# Reading a minibinder interface with PrtN, edit by edit

Target, the pyocin activator protein PrtN: MSDLVKRLESQFNTALLPAETVRVNFFPHLSEDTFNRRARANDLGFPIIRTDRSQKAAMFVHVDDLASYLESRRTVAVHEHVTLSRSMSHA

Starting design, a 63-residue minibinder: PTEEEEREADLRRLRGYERMAEQFKRSLQEQERRDGPTPAVRANIRIVKKDLAKVRRAIRERQ

Co-folded model of the target and the binder:
């Protein structure tokens, strides 16, 4: 966890990233509109920091939360890989 | 907490966001000067400028 946080902070030189920067670098498969809709609905799997309650508020992501999310997704992917490899071996 | 206490807390948070966003913008601009423009750095500069405008507007609305 701390190693990924250090890498993200080194890459971006900040602990707090604009949400659109996160989208461009980590979710390029989502359009800006789709990403923002999910962010406002708290549907991305990590917290979004809104600067106020406005629909037009700036949105940020803390690198700790992004790192936790990425590690979580890695853990799920490893589990699926191991499960599928075991299933294919028994076939 | 009173409405005034809530407004002052909001301003403190917003000014913190403003400082962090200004720092990020400066870092990107320095990177661009040092290494030359790239599409990625230019995009991040545009993004942070847009967010700074939003944060600064939110600050003005509370003053």

The binder meets PrtN with two helices. The first lies against the target's Phe12, Asn13, Thr14, Leu16, Pro18, Ile49 and Thr51. The second reaches the target's Pro18, Glu20, Thr21, Ala58 and Phe60. All structures here are computed, so every effect on binding is a prediction and not a measurement.

Each step edits the binder and is compared with the running best, which begins as the starting design.

## 1. S27L

Binder Ser27, on the first helix, hydrogen-bonds to target Asn13. What happens when leucine takes its place?

Result: Predicted affinity falls sharply, and the variant cannot be placed reliably on the target. Leucine is bulkier and has no hydroxyl, so it probably fits poorly beside the polar asparagine.

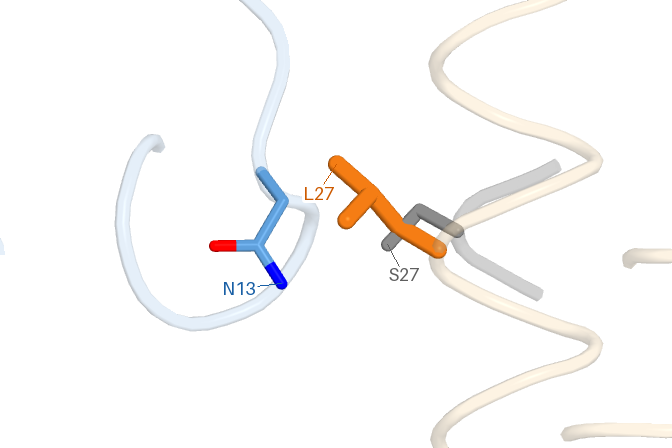
S27L beside target Asn13, with the old side chain gray, the new one orange and the target's residues blue. Here and below, any dashes link polar atoms that lie close in one sampled model; the text goes by what most predictions agree on, which may be fewer bonds.

## 2. L14M, Y17T, V55N

Binder Leu14 touches target Thr51, and Tyr17 rests against target Leu16, Ile49 and Thr51. On the second helix, Val55 meets target Phe60. How do methionine, threonine and asparagine fare in these places?

Result: The variant scores far below the running best, with no dependable binding geometry. Putting small polar groups on a largely hydrophobic patch is a plausible cause, though the three edits cannot be separated.

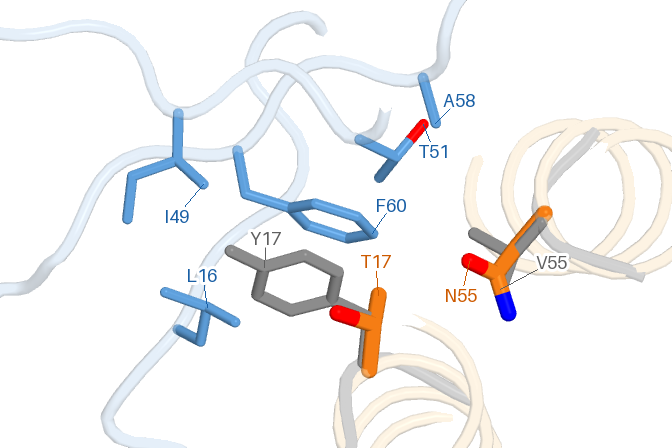
Y17T and V55N, overlaid on the earlier pose, near target Leu16, Ile49, Thr51, Ala58 and Phe60.

## 3. F24I

Binder Phe24, on the first helix, nestles among target Phe12, Thr14 and Pro18. What does isoleucine, another hydrophobic residue, do here?

Result: The predicted effect is strongly negative, and the binder's position becomes uncertain. A short, branched side chain probably cannot fill the space that the flat ring occupies.

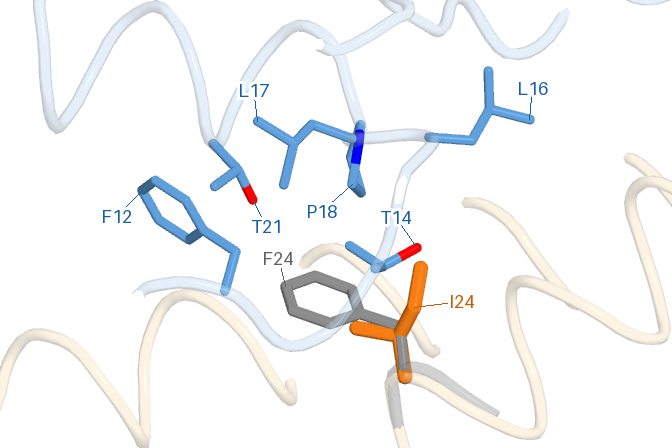
F24I, overlaid on the earlier pose, among target Phe12, Thr14, Leu16, Leu17, Pro18 and Thr21.

## 4. K50A, R62F

On the second helix, binder Lys50 grazes target Glu32, and Arg62 brushes target Asp52. What follows when both become nonpolar?

Result: The modelled interface deteriorates severely, leaving no trustworthy placement. Such light contacts hardly explain so large a loss, although each edit removes a positive charge near an acidic group, and that attraction can act at a distance.

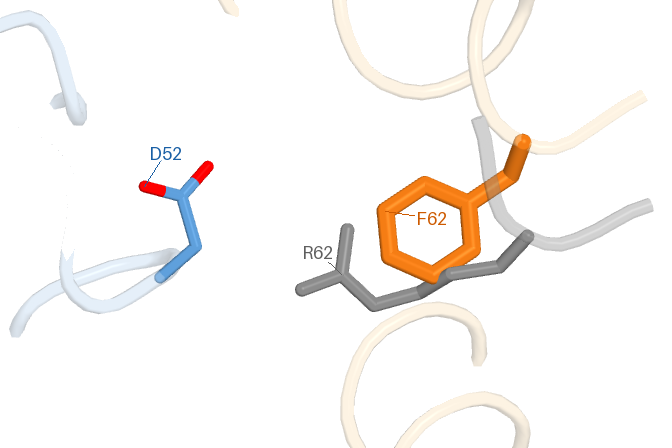
R62F near target Asp52.

## 5. E4D, M20E, E22L

All three edits lie on the first helix. Binder Met20 touches target Leu16, while Glu4 and Glu22 have no lasting contact with PrtN. How does the combination compare?

Result: It scores above the starting design and becomes the running best, carrying all three edits forward. Binder Glu20 still touches target Leu16 and adds a hydrogen bond to target Thr14, while Asp4 and Leu22 make no regular contact. Binder Gln23 and Lys54 gain hydrogen bonds to the backbones of target Asn13 and Lys56 respectively, and binder Asp51 reaches target Phe60.

Glutamate may suit position 20 because it pairs a nonpolar stem with a hydrogen-bonding tip, but its share of the gain is not isolated.

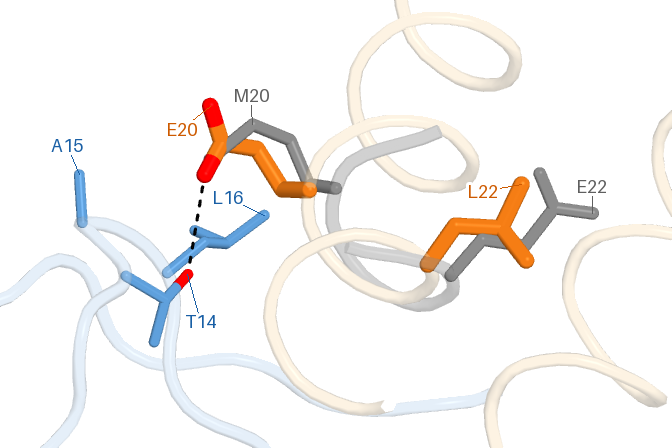
M20E and E22L, with target Thr14, Ala15 and Leu16.

## 6. L14I, F24I, K50A

Binder Leu14 leans on target Thr51, and Lys50 skims target Glu32. Phe24 now touches target Thr21 as well as Phe12, Thr14 and Pro18. What do two isoleucines and an alanine make of these contacts?

Result: The variant is far inferior by the score, and its placement is unresolved. F24I was costly by itself in step 3 and could account for this, so little is learned about the other two edits.

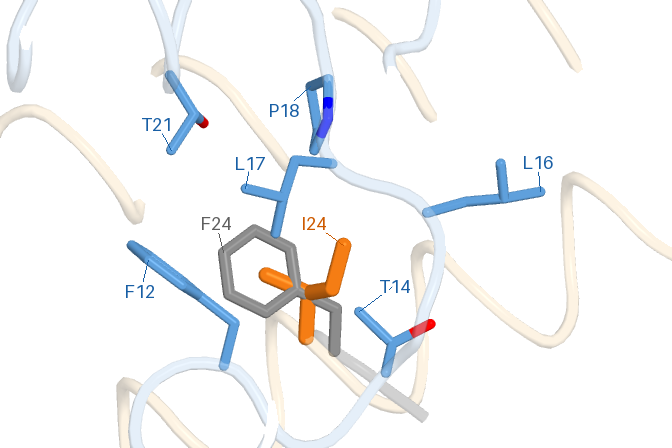
F24I among target Phe12, Thr14, Leu16, Leu17, Pro18 and Thr21.

## 7. A40L, R56Q

Neither Ala40 nor Arg56, both on the binder's second helix, keeps a contact with the target. What changes with leucine and glutamine?

Result: Predicted affinity rises, and both edits join the running best. Leu40 reaches target Val24 and Asn25, and binder Ile47 also meets Val24, while Gln56 has no steady partner. The longer hydrophobic side chain at position 40 probably covers surface that alanine could not reach, though the edits are only tested together.

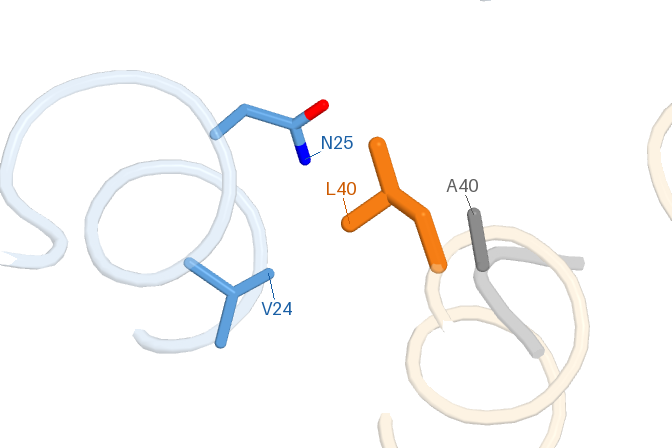
A40L beside target Val24 and Asn25.

## 8. P1S, E20A, L22E

Binder Glu20 touches target Leu16 and hydrogen-bonds to target Thr14 and the backbone of Ala15. Pro1, at the chain's tip, and Leu22 lie outside the interface. Where do these three edits leave the design?

Result: It scores below the running best. Ala20 keeps the Leu16 contact but loses both hydrogen bonds, and the other two positions remain uninvolved. The missing bonds are the likeliest cause, though reversing L22E's predecessor from step 5 could also contribute.

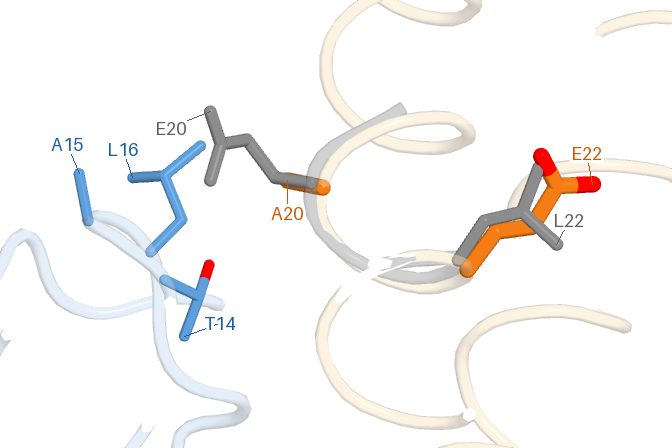
E20A and L22E, with target Thr14, Ala15 and Leu16.

## 9. E8Q

Binder Glu8, early in the first helix, has no regular partner on PrtN. What is the effect of neutralizing it?

Result: The score is essentially unchanged, and the edit is not kept. Gln8 also stays clear of the target, which probably explains the indifference.

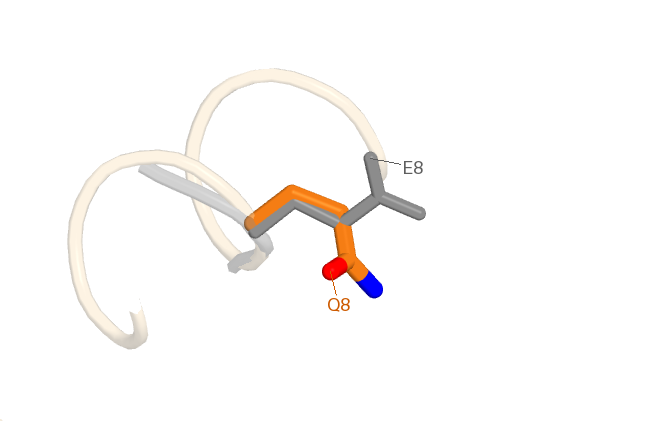
E8Q, with no target residue close enough to draw.

## 10. E6R

Binder Glu6 sits on the same stretch, also away from the target. What does reversing its charge do?

Result: Predicted affinity holds about level, so Glu6 stays. Arginine finds no partner either, suggesting that charge at this position matters little.

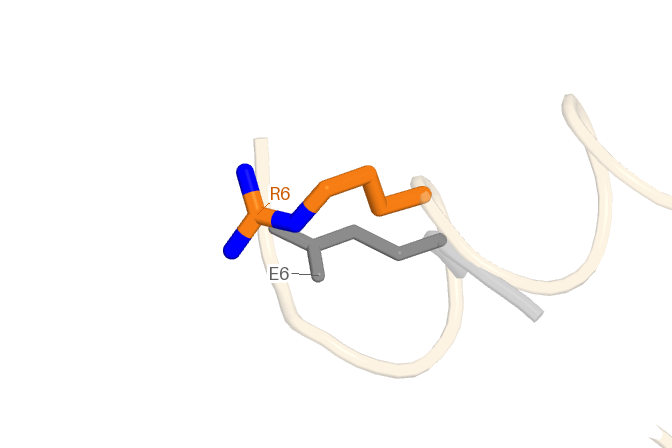
E6R, with no target residue near enough to show.

## 11. Y17L, E20N, L40Y

Binder Tyr17 contacts target Leu16, Ile49 and Thr51. Binder Glu20 engages target Thr14, Ala15 and Leu16, and Leu40 covers target Val24 and Asn25. How do leucine, asparagine and tyrosine compare?

Result: The modelled interface deteriorates. Binder Leu17 touches only target Phe60. Asn20 keeps the Thr14 bond and Leu16 contact, but its backbone partner shifts from target Ala15 to Leu16. Tyr40 meets target Phe12 instead of its old neighbours, and binder Ile47 loses target Val24.

Binder Arg13 gains hydrogen bonds to the backbone of target Arg50 and Thr51. These apparently fail to offset the other changes, none of which can be singled out.

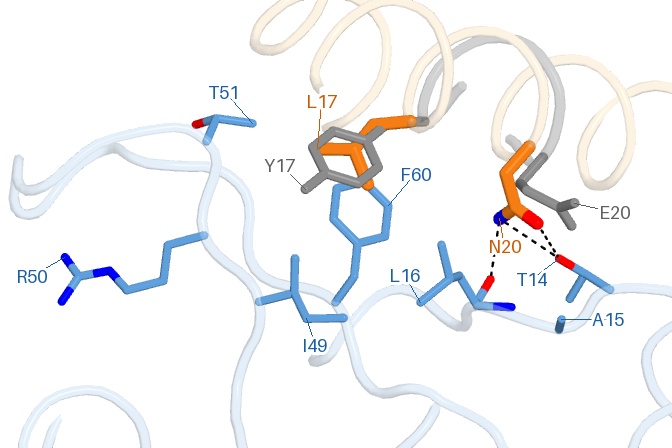
Y17L and E20N near target Thr14, Ala15, Leu16, Ile49, Thr51 and Phe60.

## 12. Y17E, R62N

Binder Tyr17 lies against target Leu16, Ile49 and Thr51, while Arg62 just reaches target Asp52. What happens with glutamate and asparagine?

Result: Predicted affinity falls steeply. Glu17 touches target Leu16 and Phe60, Asn62 has no lasting contact, and binder Arg13 bonds to the backbone of target Thr51. A carboxylate among hydrophobic side chains is probably costly because it gives up water without gaining a partner. Losing the arginine may add to the penalty.

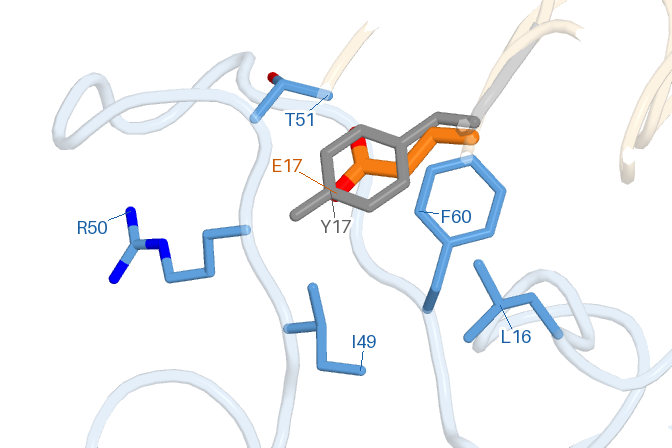
Y17E near target Leu16, Ile49, Arg50, Thr51 and Phe60.

## 13. E3P

Binder Glu3 sits at the start of the first helix, off the interface. How does proline affect the design?

Result: The predicted effect is neutral, and the running best stands. Pro3 makes no target contact, and proline is often tolerated in a helix's first turn.

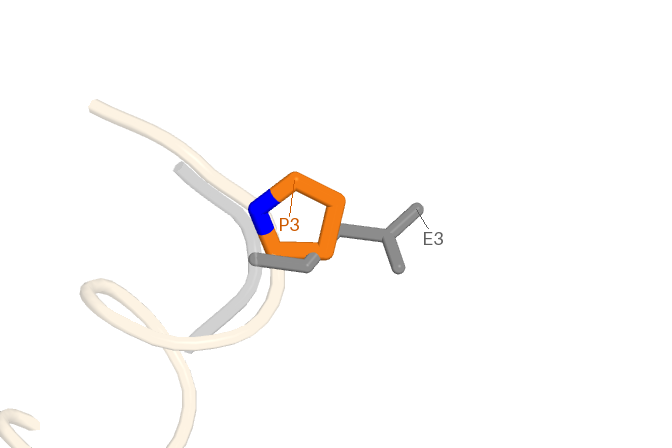
E3P, with no target residue within drawing range.

## 14. R62F

Binder Arg62 has only a glancing contact with target Asp52. What does phenylalanine do as the sole edit?

Result: The variant is inferior by the score. Phe62 holds no contact with the target, so the loss may reflect a missing attraction between arginine and aspartate. The drop is milder than in step 4, hinting that K50A also mattered there, although the background design differs.

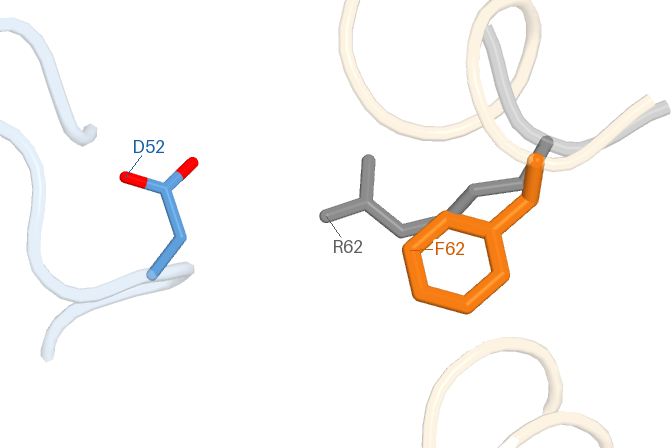
R62F and nearby target Asp52.

## 15. E20K, N44Q

Binder Glu20 bonds to target Thr14 and Ala15 and touches Leu16. On the second helix, Asn44 hydrogen-bonds to target Thr21. What comes of a charge reversal and a longer amide?

Result: The design scores far below the running best, and no convincing pose emerges. Lysine cannot accept hydrogen bonds as glutamate does, and glutamine may overshoot Thr21. Either or both could be responsible.

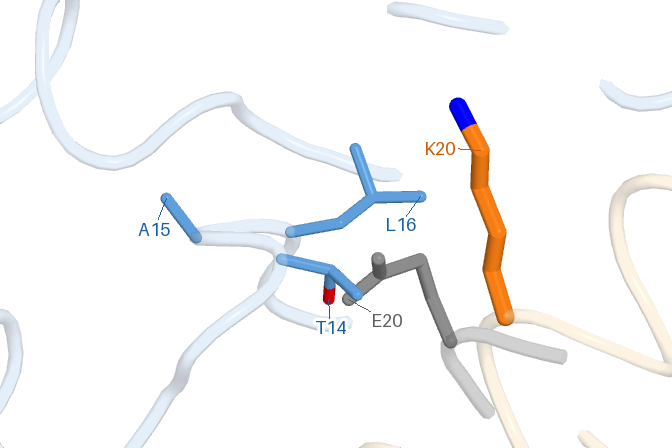
E20K beside target Thr14, Ala15 and Leu16.

## 16. Y17I

Binder Tyr17 still rests against target Leu16, Ile49 and Thr51. How does isoleucine fare there?

Result: The modelled interface improves, and Y17I enters the running best. Ile17 sits against target Leu16 and Phe60. Binder Arg13 bonds to the backbone of target Arg50 and Thr51, and the backbone of binder Glu20 bonds to target Thr14. Meanwhile, binder Leu40 loses target Asn25, and Ile47 loses target Val24.

A compact hydrophobic residue may let the helix settle closer. The Arg13 bonds also appeared in step 11, so they do not guarantee a gain. Of the replacements modelled here, only isoleucine is both nonpolar and in touch with Leu16 and Phe60 together.

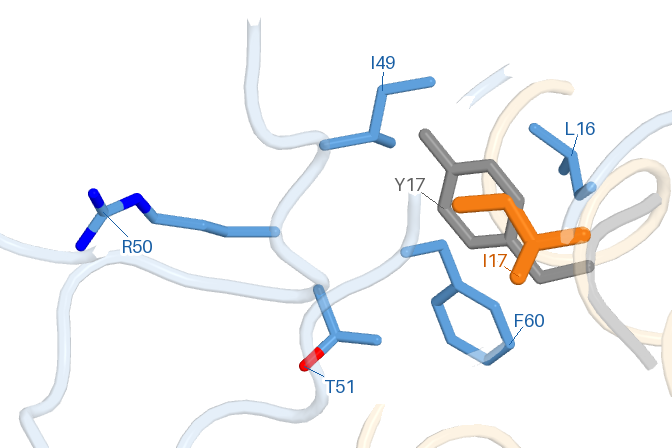
Y17I near target Leu16, Ile49, Arg50, Thr51 and Phe60.

## 17. P1S

Binder Pro1 precedes the first helix and has no steady target contact. What does serine do by itself?

Result: The two designs score about the same, and proline stays. Ser1 is likewise uninvolved, which suggests that the loss in step 8 came from the other edits.

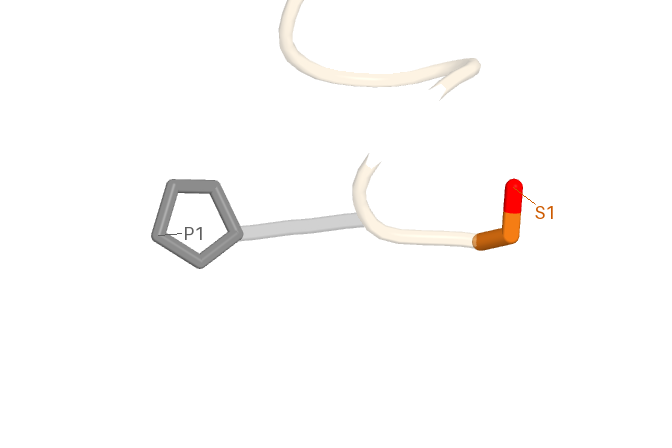
P1S, with the old binder overlaid on the new pose and no target residue close enough to draw.

## 18. I17L, F24Y

Binder Ile17 touches target Leu16 and Phe60, while Phe24 is surrounded by target Phe12, Thr14, Leu17, Pro18 and Thr21. What follows from swapping each for a close relative?

Result: The predicted effect is strongly negative. The binder's new leucine keeps only Phe60, and Tyr24 loses target Leu17 and Thr21. Binder Glu20 loses its Ala15 contacts and its backbone bond to Thr14, although Ser27 regains a hydrogen bond to target Asn13. The added hydroxyl may crowd a snug site, but the altered branching at position 17 could matter too.

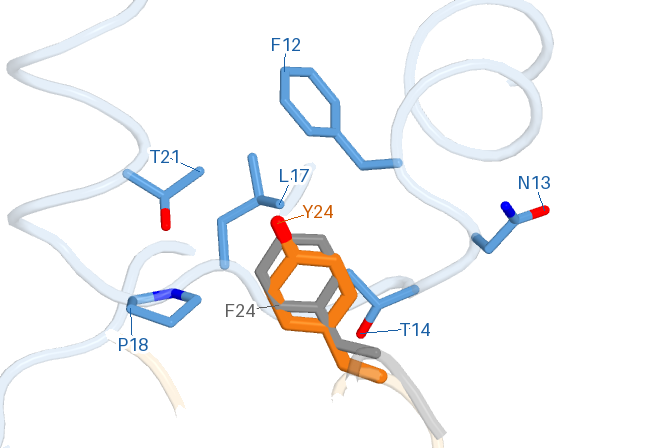
F24Y among target Phe12, Asn13, Thr14, Leu17, Pro18 and Thr21.

## 19. F24S

Binder Phe24 fills the same site between target Phe12, Thr14, Leu17, Pro18 and Thr21. How does a small polar residue compare?

Result: Predicted affinity falls a long way. Ser24 touches only Thr14. Binder Glu20 loses its backbone bond to Thr14 and its packing against Ala15, and Gln23 loses its bond to target Asn13. The ring apparently both fills the site and steadies the neighbouring hydrogen bonds.

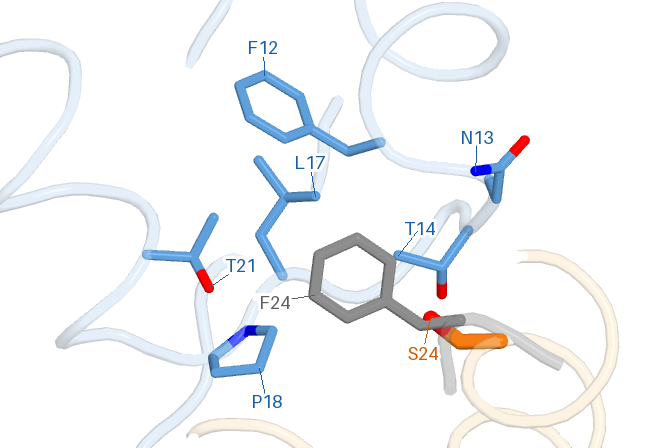
F24S with target Phe12, Asn13, Thr14, Leu17, Pro18 and Thr21.

## What PrtN wants from a binder

The best design comes from step 16 and carries E4D, Y17I, M20E, E22L, A40L and R56Q. It scores far above the start, and its interface is predicted with confidence.

Final design: PTEDEEREADLRRLRGIEREALQFKRSLQEQERRDGPTPLVRANIRIVKKDLAKVQRAIRERQ

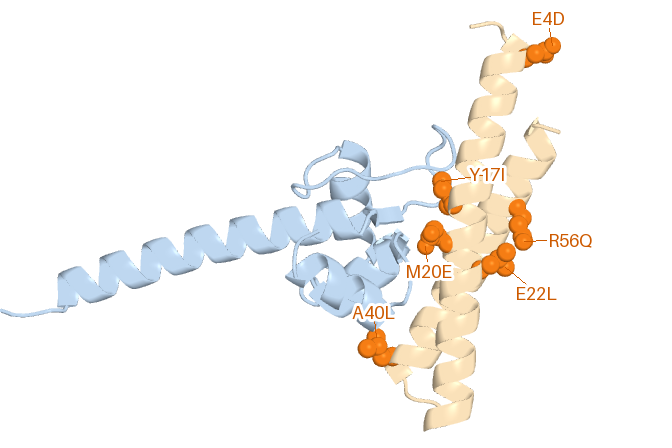
The whole final complex, with the target pale blue, the binder pale orange and the side chains that differ from the start as orange spheres.

On the binder's first helix, the predictions favor phenylalanine at position 24, in the site around target Phe12 and Pro18, and isoleucine at 17, against target Leu16 and Phe60. They favor polar groups around that core: Glu20 bonding to target Thr14 and Ala15, Arg13 and Gln23 bonding to the target's backbone, and a small Ser27 beside target Asn13.

On the second helix, the preferred models have Leu40 on target Val24, Asn44 bonded to Thr21, Ile47 and Val48 against Pro18, and Val55 against Thr51 and Phe60. Binder Asp51 and Lys54 flank target Ala58. These preferences are less certain, because none is tested alone. Arg62 is worth keeping despite its light contact, and possibly Lys50 too.

The predictions argue against shrinking Phe24, putting leucine at 27 or phenylalanine at 62. With less certainty, they disfavor tyrosine at 24, polar residues at 17 and replacements for Glu20. The edits tried at binder positions 1, 3, 6 and 8 make little predicted difference.